The starting design was a nanobody modelled against YajD, a putative HNH nuclease from Brochothrix thermosphacta. Every structure and outcome here reflects how a prediction model saw the interface, and none comes from the bench.

Target sequence: MVMFMINRITIEHNKVVKEKTNEQKRSEYYKSYNKYRNETASEYVKFYKSQKWVNMRAFVMAQNNWICQHCLLNEHVVHADVVDHIVPSRVDWSKRLELTNLQSLCDSCHKVKTLEDKKKYGL

Starting nanobody: QLQLVESGGGLVQAGGSMRLSCAASGFTGNYIMGWHRQAPGKQRELVAKIFGGFITYDDSVKGRFTISRDNTKNTVYLQMNSLKVEDTAVYYCAALLYANRKLRDYWGQGTQVTVSS

Computed backbone of the complex, before any changes:
């Protein structure tokens, strides 16, 4: 075993890879074209970082006692990890803050629901 | 004062359809709603339940019954199609709440559904 593996250059490499990707996006060659495309992606990123979303997520988690709603329906008490859009925001942006379109899920149930959404909505 | 009130029961011929409604009042937060039924001399059994985007049906009613929920009216519905004599029972609305680290169930008074041949 090489002693240097304990320091996990892989973790630092992941950070470097992320910075390189951002650096490619900032290339002067495509500044105006990438601005148009990045503005659409920026709206989704901006929403999920917004105080409105942070507050709504916290409210839904508190309303559901931090319990996965799908597991609770099956009478299992499992901690929720995410707040999920019942109708995905990609499918209907207007429902992104509707309380009745939000549910708390554990990671396992969220993964299953995500796969079902891909089939249902052709994503 | 937590209350569940069922309506819509009655007499129907086999092959017919019927819609049950259950209005919930006094409940706060998120809770499971559903329908159970009890035939004479039998134990109460699950028919359907709904929570968020998830629904569960008993196998005996899949494809024939549809549960839905209108959160603006705090009302759950059970649409029953292709009714069979075996569906004859008292149908109970139920709510299941998780509060204070306990699951608590609440029940309506029940509504009779009678399916005649």
């Amino acid at each position: 075993m090489v002693m240097f593996m304990i320091n996990r250059i892989t973790i630092e490499h992941n950070k470097v890879v992320k910075e390189k990707t951002n650096e490619q996006k900032r290339s002067e060659y495509y500044k105006s074209y990438n601005k148009y495309r990045n503005e659409t992606a920026s709206e989704y990123v901006k929403f999920y970082k917004s105080q409105k979303w942070v507050n709504m997520r916290a409210f839904v988690m508190a309303q559901n006692n931090w319990i996965c709603q799908h597991c609770l329906l099956n009478e299992h008490v499992v901690h929720a990890d995410v707040v999920d859009h019942i109708v995905p925001s990609r499918v209907d942006w207007s429902k992104r803050l509707e309380l009745t379109n939000l549910q708390s899920l554990c990671d396992s149930c969220h993964k299953v629901k995500t796969l079902e959404d891909k089939k249902k909505y052709g994503l | 004062q937590l209350q569940l009130v069922e309506s819509g029961g009655g007499l129907v011929q086999a092959g017919g359809s019927m819609r049950l409604s259950c209005a919930a009042s006094g409940f706060t937060g998120n809770y499971i709603m559903g329908w159970h039924r009890q035939a004479p001399g039998k134990q109460r059994e699950l028919v359907a339940k709904i929570f968020g985007g998830f629904i569960t049906y008993d196998d005996s009613v899949k494809g024939r019954f549809t549960i839905s929920r209108d959160n603006t009216k705090n009302t759950v519905y059970l649409q029953m199609n292709s009714l069979k004599v075996e569906d004859t029972a008292v149908y109970y609305c139920a709510a299941l709440l998780y509060a204070n680290r306990k699951l608590r169930d609440y029940w309506g008074q029940g509504t009779q559904v009678t399916v005649s041949s």

Residues are numbered sequentially along each chain, without an antibody scheme. The binder sat over a target helix carrying L72 and L73, covering both with its I32 and F51. Binder K49 hydrogen-bonded to the backbone of L73 and formed a salt bridge with target E75. In CDR2, the G53 backbone bonded to target Q103, while F54 lay against target H70, Q103 and L105. N30 in CDR1 met target N64, and Y98 in CDR3 rested on target I67, L72 and V77. Each round changed the incumbent, the best binder so far.

Round 1 tried G29N+G53V, replacing one glycine that grazed target Q63 and another that bonded to target Q103. The result was a predicted loss. N29 gained a hydrogen bond to the target's Q63 backbone, while V53 met target I86 but gave up the Q103 bond, possibly a poor exchange.

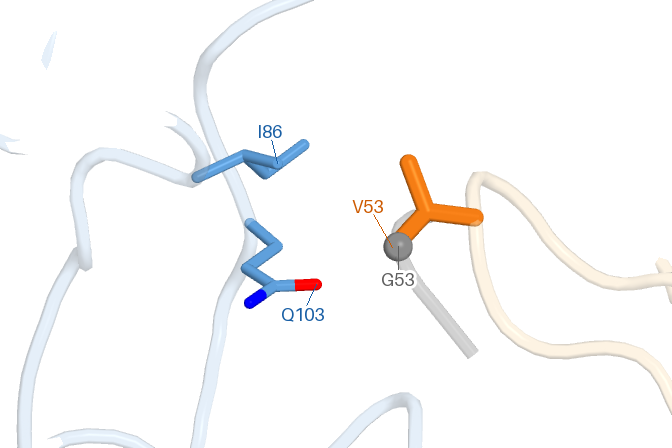
G53V is shown near target I86 and Q103, with the old residue gray, the new one orange and the target's residues blue. These views use one predicted model apiece and draw its polar contacts as dashes; some don't hold up in repeat predictions, and the text doesn't count them.

Round 2 made I32V, shortening the side chain over target L72 and L73. This was expected to help, and the variant became the incumbent. Valine kept both leucines, while CDR3 contacts shifted, with L96 reaching target E75 and L103 reaching target V77. A smaller residue may have let neighbouring loops settle better.

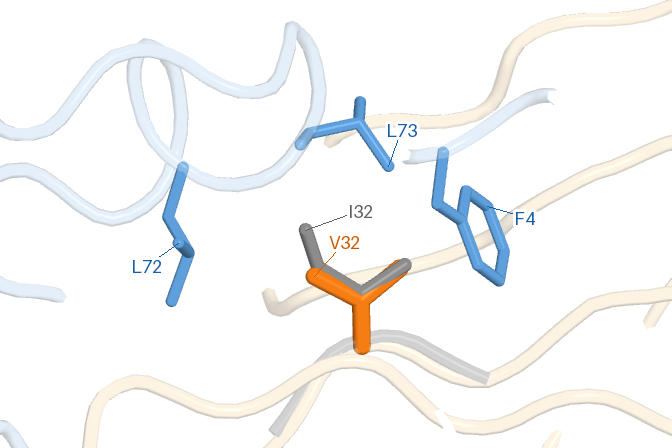
I32V is shown with target F4, L72 and L73, the old binder laid onto the new pose.

Round 3 brought Y98H+L103S to CDR3, where the tyrosine had touched target I67 and V77, and the leucine E75 and V77. A large predicted loss followed, and the binder could not be placed reliably. Both changes removed nonpolar surface, which probably left V77 poorly covered.

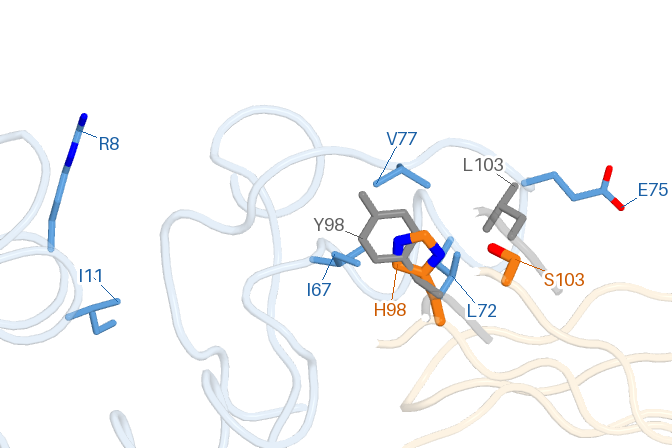
Y98H+L103S is shown with target residues including I67, E75 and V77.

In round 4, V32W+I50F enlarged the valine on target L72 and L73 and an isoleucine that only brushed L73. The pair was expected to hurt badly. No dependable pose emerged; tryptophan may have been too bulky to fit against the helix, though I50F could share the blame.

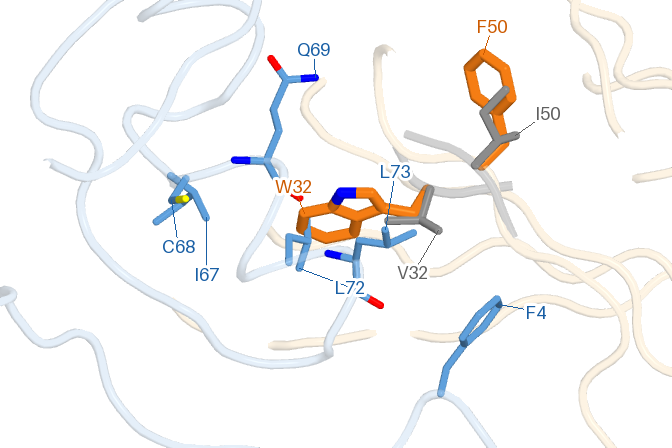
V32W+I50F is laid onto the earlier pose, near target Q69, L72 and L73.

Round 5 combined I50M+F54L. I50 had little contact, whereas F54 lay among target H70, Q103, L105 and K113. The predicted loss was large. The binder shifted, L54 reached only target H70 and L73, and G53 lost its hydrogen bond, suggesting that leucine could not replace the broad, flat ring.

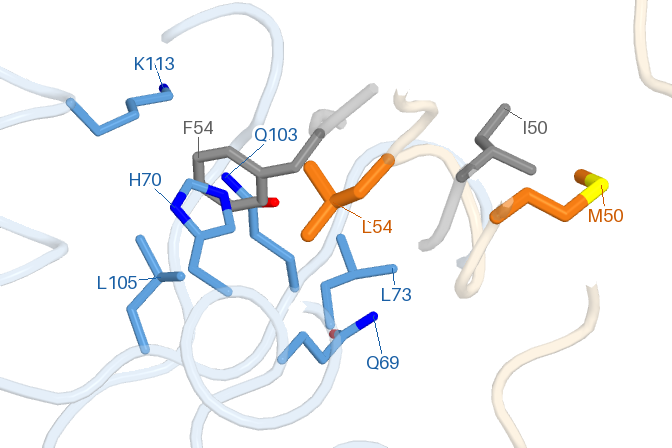
I50M+F54L is shown with target H70, L73, Q103, L105 and K113.

Round 6 tested F54L+L96V, changing the same ring and the leucine beside target E75. This too was expected to hurt greatly. V96 touched target F4, while L54 again held only target H70 and L73, and the G53 bond vanished. The repeated pattern pointed toward F54L without isolating it.

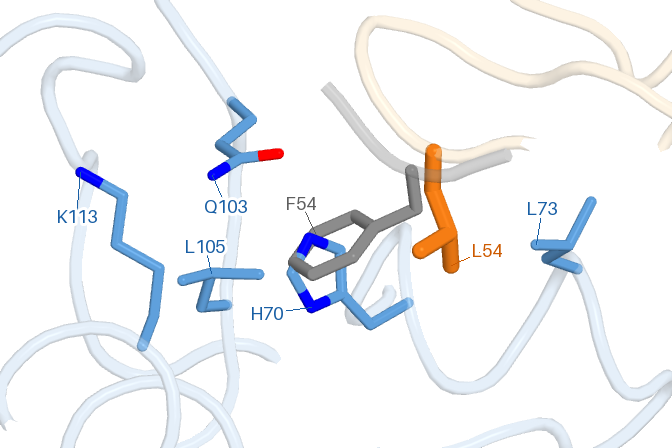
F54L is shown among target H70, L73, Q103, L105 and K113.

Round 7 introduced F51Q+L97Q. F51 had leaned on target Q69, L72 and L73, and L97 had no lasting partner. A predicted gain made this the incumbent. Q51 retained Q69 and L73, Q97 stayed out of contact, and binder N30 now reached L72 and bonded to the target backbone at N64 and I67. Removing the ring perhaps made room for CDR1, although either change could have contributed.

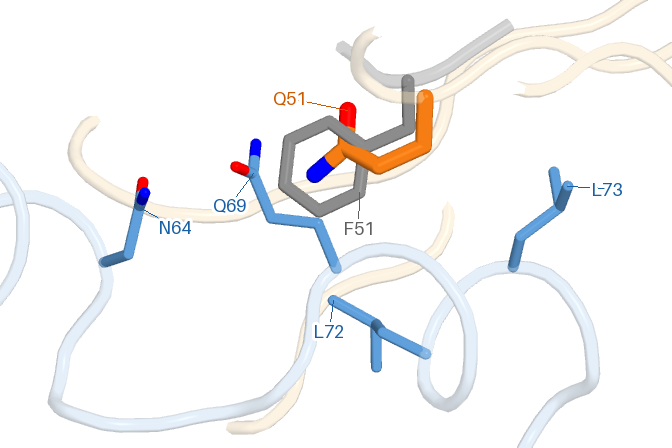
F51Q is shown with target N64, Q69, L72 and L73.

In round 8, N30Q+F54N lengthened that backbone-bonding asparagine and replaced the ring beside target H70 and L105. The outcome was a large predicted loss, with no trustworthy placement. A small amide likely could not supply the ring's packing, and glutamine may have overshot the hydrogen bonds made by N30.

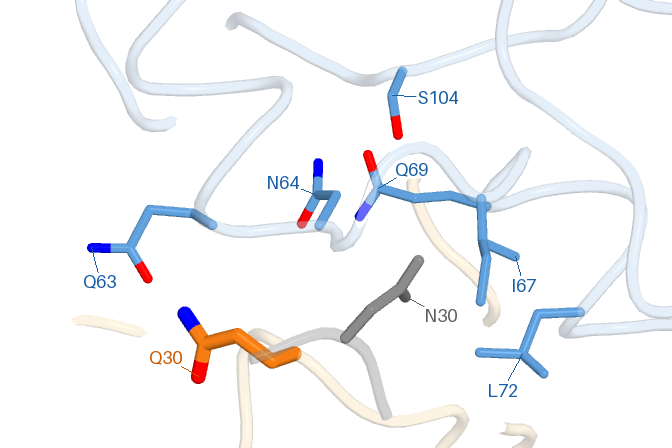
N30Q is laid onto the earlier pose, beside target N64, I67 and L72.

Round 9 used F54L+L96I, altering the residues on the target's H70 patch and on its E75. It was expected to hurt severely, and the pose was too uncertain to read. Leucine at binder position 54 had now fared poorly with three different companions, strengthening the case against it.

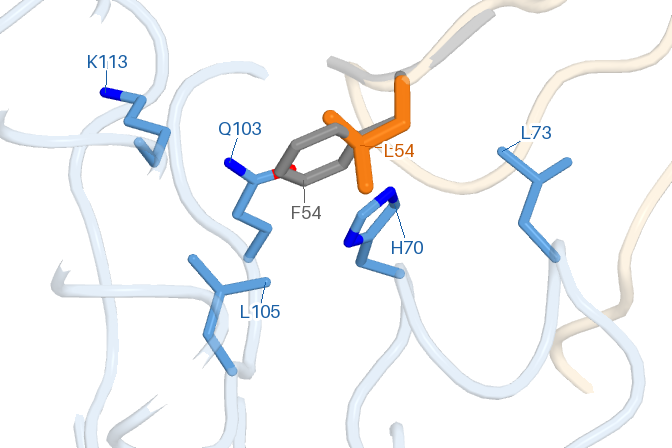
F54L is overlaid on the earlier pose, with target H70, Q103, L105 and K113.

Round 10 made N30L+Q51N. N30 had bonded to the target backbone at N64 and I67, and Q51 had touched target Q69 and L73. The pair gave a predicted gain and was carried forward. L30 nestled against target N64, I67, Q69 and L72, while N51 hydrogen-bonded to both the backbone and side chain of Q69. Plausibly, nonpolar packing compensated for the lost bonds while the shorter amide lined up better with Q69.

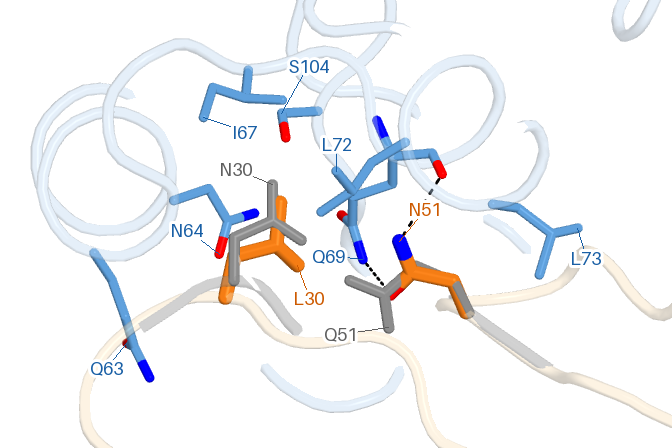
N30L+Q51N is shown with target N64, I67, Q69, L72 and L73.

Round 11 tested G52L alone, at a glycine lying lightly against target Q69, I86 and Q103. The predicted loss was large. L52 packed against I86 and Q103, but binder N51 lost its bond to the Q69 side chain. The loop probably needed glycine's small size or backbone freedom more than extra contact.

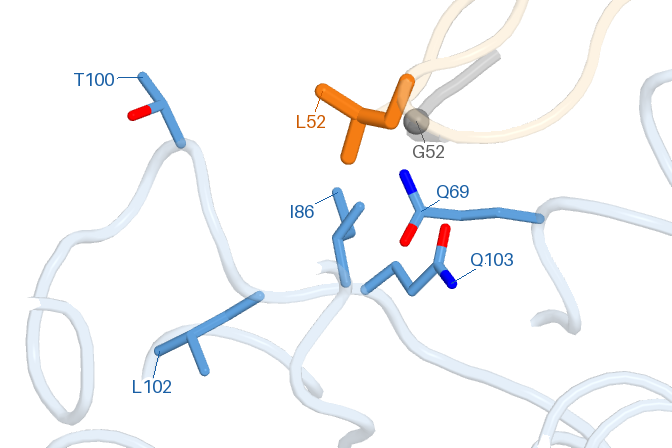
G52L is shown near target Q69, I86 and Q103.

Round 12 applied G29T+T56L to residues that skimmed target Q63 and L73, respectively. This was expected to hurt. Both replacements stayed peripheral, and although binder K49 regained its salt bridge, L30 lost target I67 and L103 lost target E75. The contacts offered no clear cause.

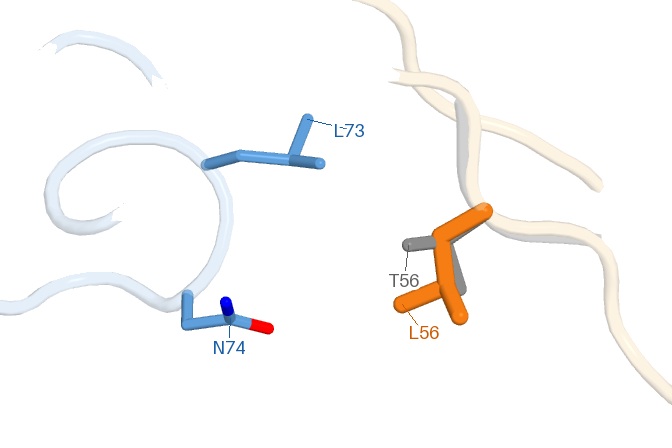
T56L is shown beside target L73 and N74.

In round 13, V32I restored the original residue over target L72 and L73. A large predicted loss resulted. Isoleucine touched the same leucines, and only the contact between binder L103 and target E75 disappeared. That hardly explained the size of the effect, but the direction agreed with round 2 and suggested a tight space.

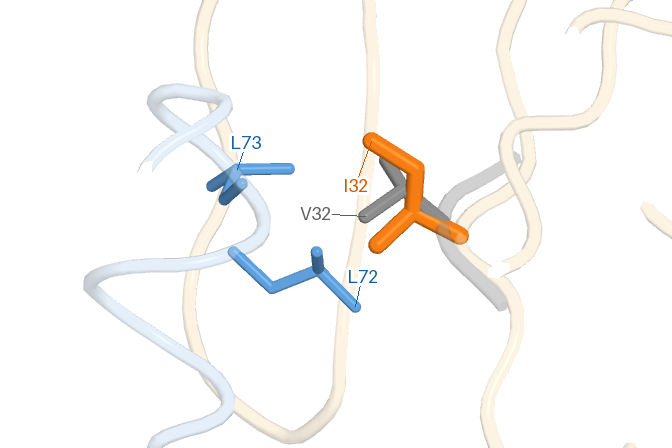
V32I is shown against target L72 and L73.

Round 14 tried N51L+G53F, at the residues hydrogen-bonded to target Q69 and Q103. The changes were expected to hurt substantially. L51 lay against target Q69 and L72, and F53 against target I86, but neither kept those bonds. As in round 1, a side chain at position 53 seemed to disturb the backbone's approach to Q103.

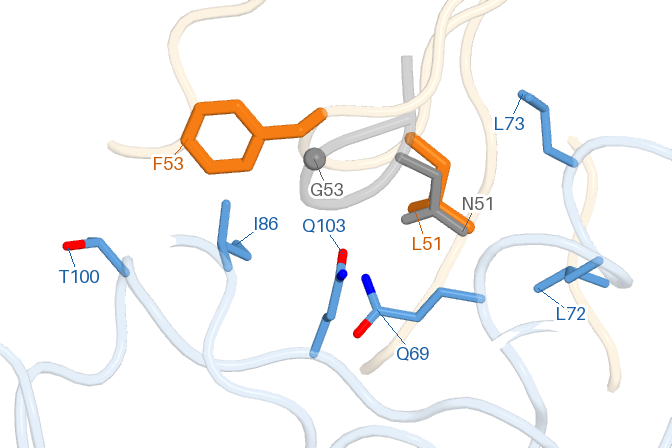
N51L+G53F is shown with target Q69, L72, I86 and Q103.

Round 15 made V32F+F54Y, enlarging the valine on the target's leucine pair and adding a hydroxyl to the ring near target H70. The predicted loss was large, and no reliable pose remained. Crowding at position 32 would fit the isoleucine and tryptophan results, so tyrosine's own effect stayed unknown.

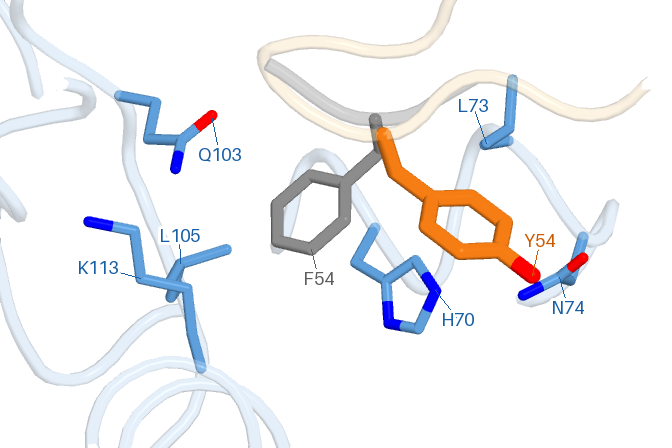
F54Y is laid onto the earlier pose, among target H70, Q103, L105 and K113.

In round 16, L30S+Y98M replaced two residues touching target I67, the leucine also reaching L72 and the tyrosine V77. This was expected to hurt heavily. The model found no convincing arrangement, perhaps because a small polar serine and a flexible methionine covered that nonpolar surface poorly.

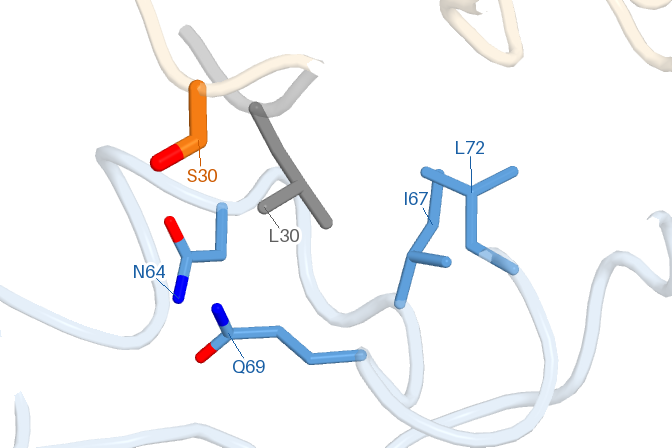
L30S is overlaid on the earlier pose, near target N64, I67, Q69 and L72.

Round 17 paired G29L+L103R, at the glycine near target Q63 and the leucine on target E75 and V77. It brought a large predicted loss. R103 formed a salt bridge with E75, but L29 found no stable partner, L30 lost target I67 and L72, and F54 lost target K113. The new charge pair apparently could not repay the lost packing.

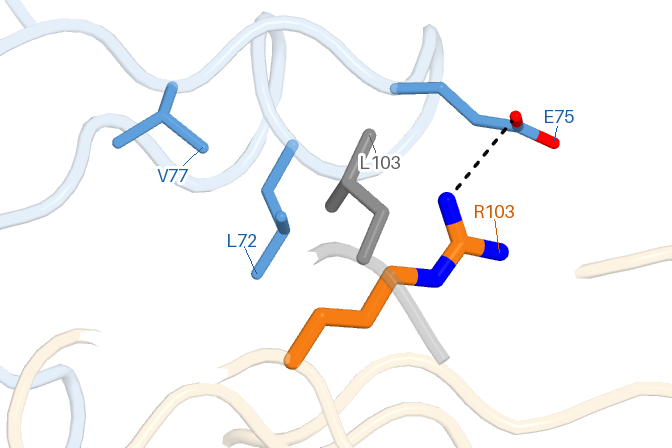
L103R is shown with target L72, E75 and V77.

The best design overall was the incumbent from round 10. It differed from the start by N30L+I32V+F51N+L97Q, a large predicted gain with a confidently modelled interface.

Final nanobody: QLQLVESGGGLVQAGGSMRLSCAASGFTGLYVMGWHRQAPGKQRELVAKINGGFITYDDSVKGRFTISRDNTKNTVYLQMNSLKVEDTAVYYCAALQYANRKLRDYWGQGTQVTVSS

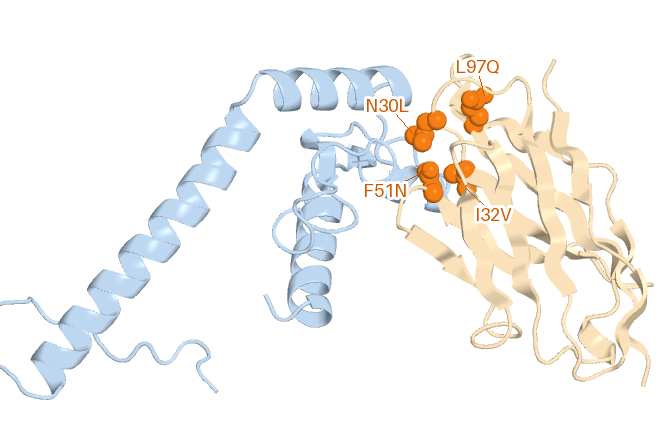
The whole final complex is shown with the target pale blue, the binder pale orange and the side chains that differ from the start as orange spheres.

The predictions favored a binder that covered the target's I67, L72, L73 and V77 with closely fitted nonpolar side chains. On the binder, that meant leucine at 30 and valine at 32, with Y98 and L103 retained in CDR3. The evidence was cleanest at 32, where valine beat isoleucine in both directions. In CDR2, the favored arrangement had K49 bonding to the target's L73 backbone, a short amide at 51 for target Q69, glycines at 52 and 53 beside target Q103, and phenylalanine at 54 across target H70, Q103, L105 and K113. Most of these preferences came from paired changes and are less certain, and K49 was never varied.

The predictions argued against bulk at binder positions 32, 52 and 53, against removing the rings at 54 and 98, and against accepting a new peripheral hydrogen bond or salt bridge at the expense of the central contacts.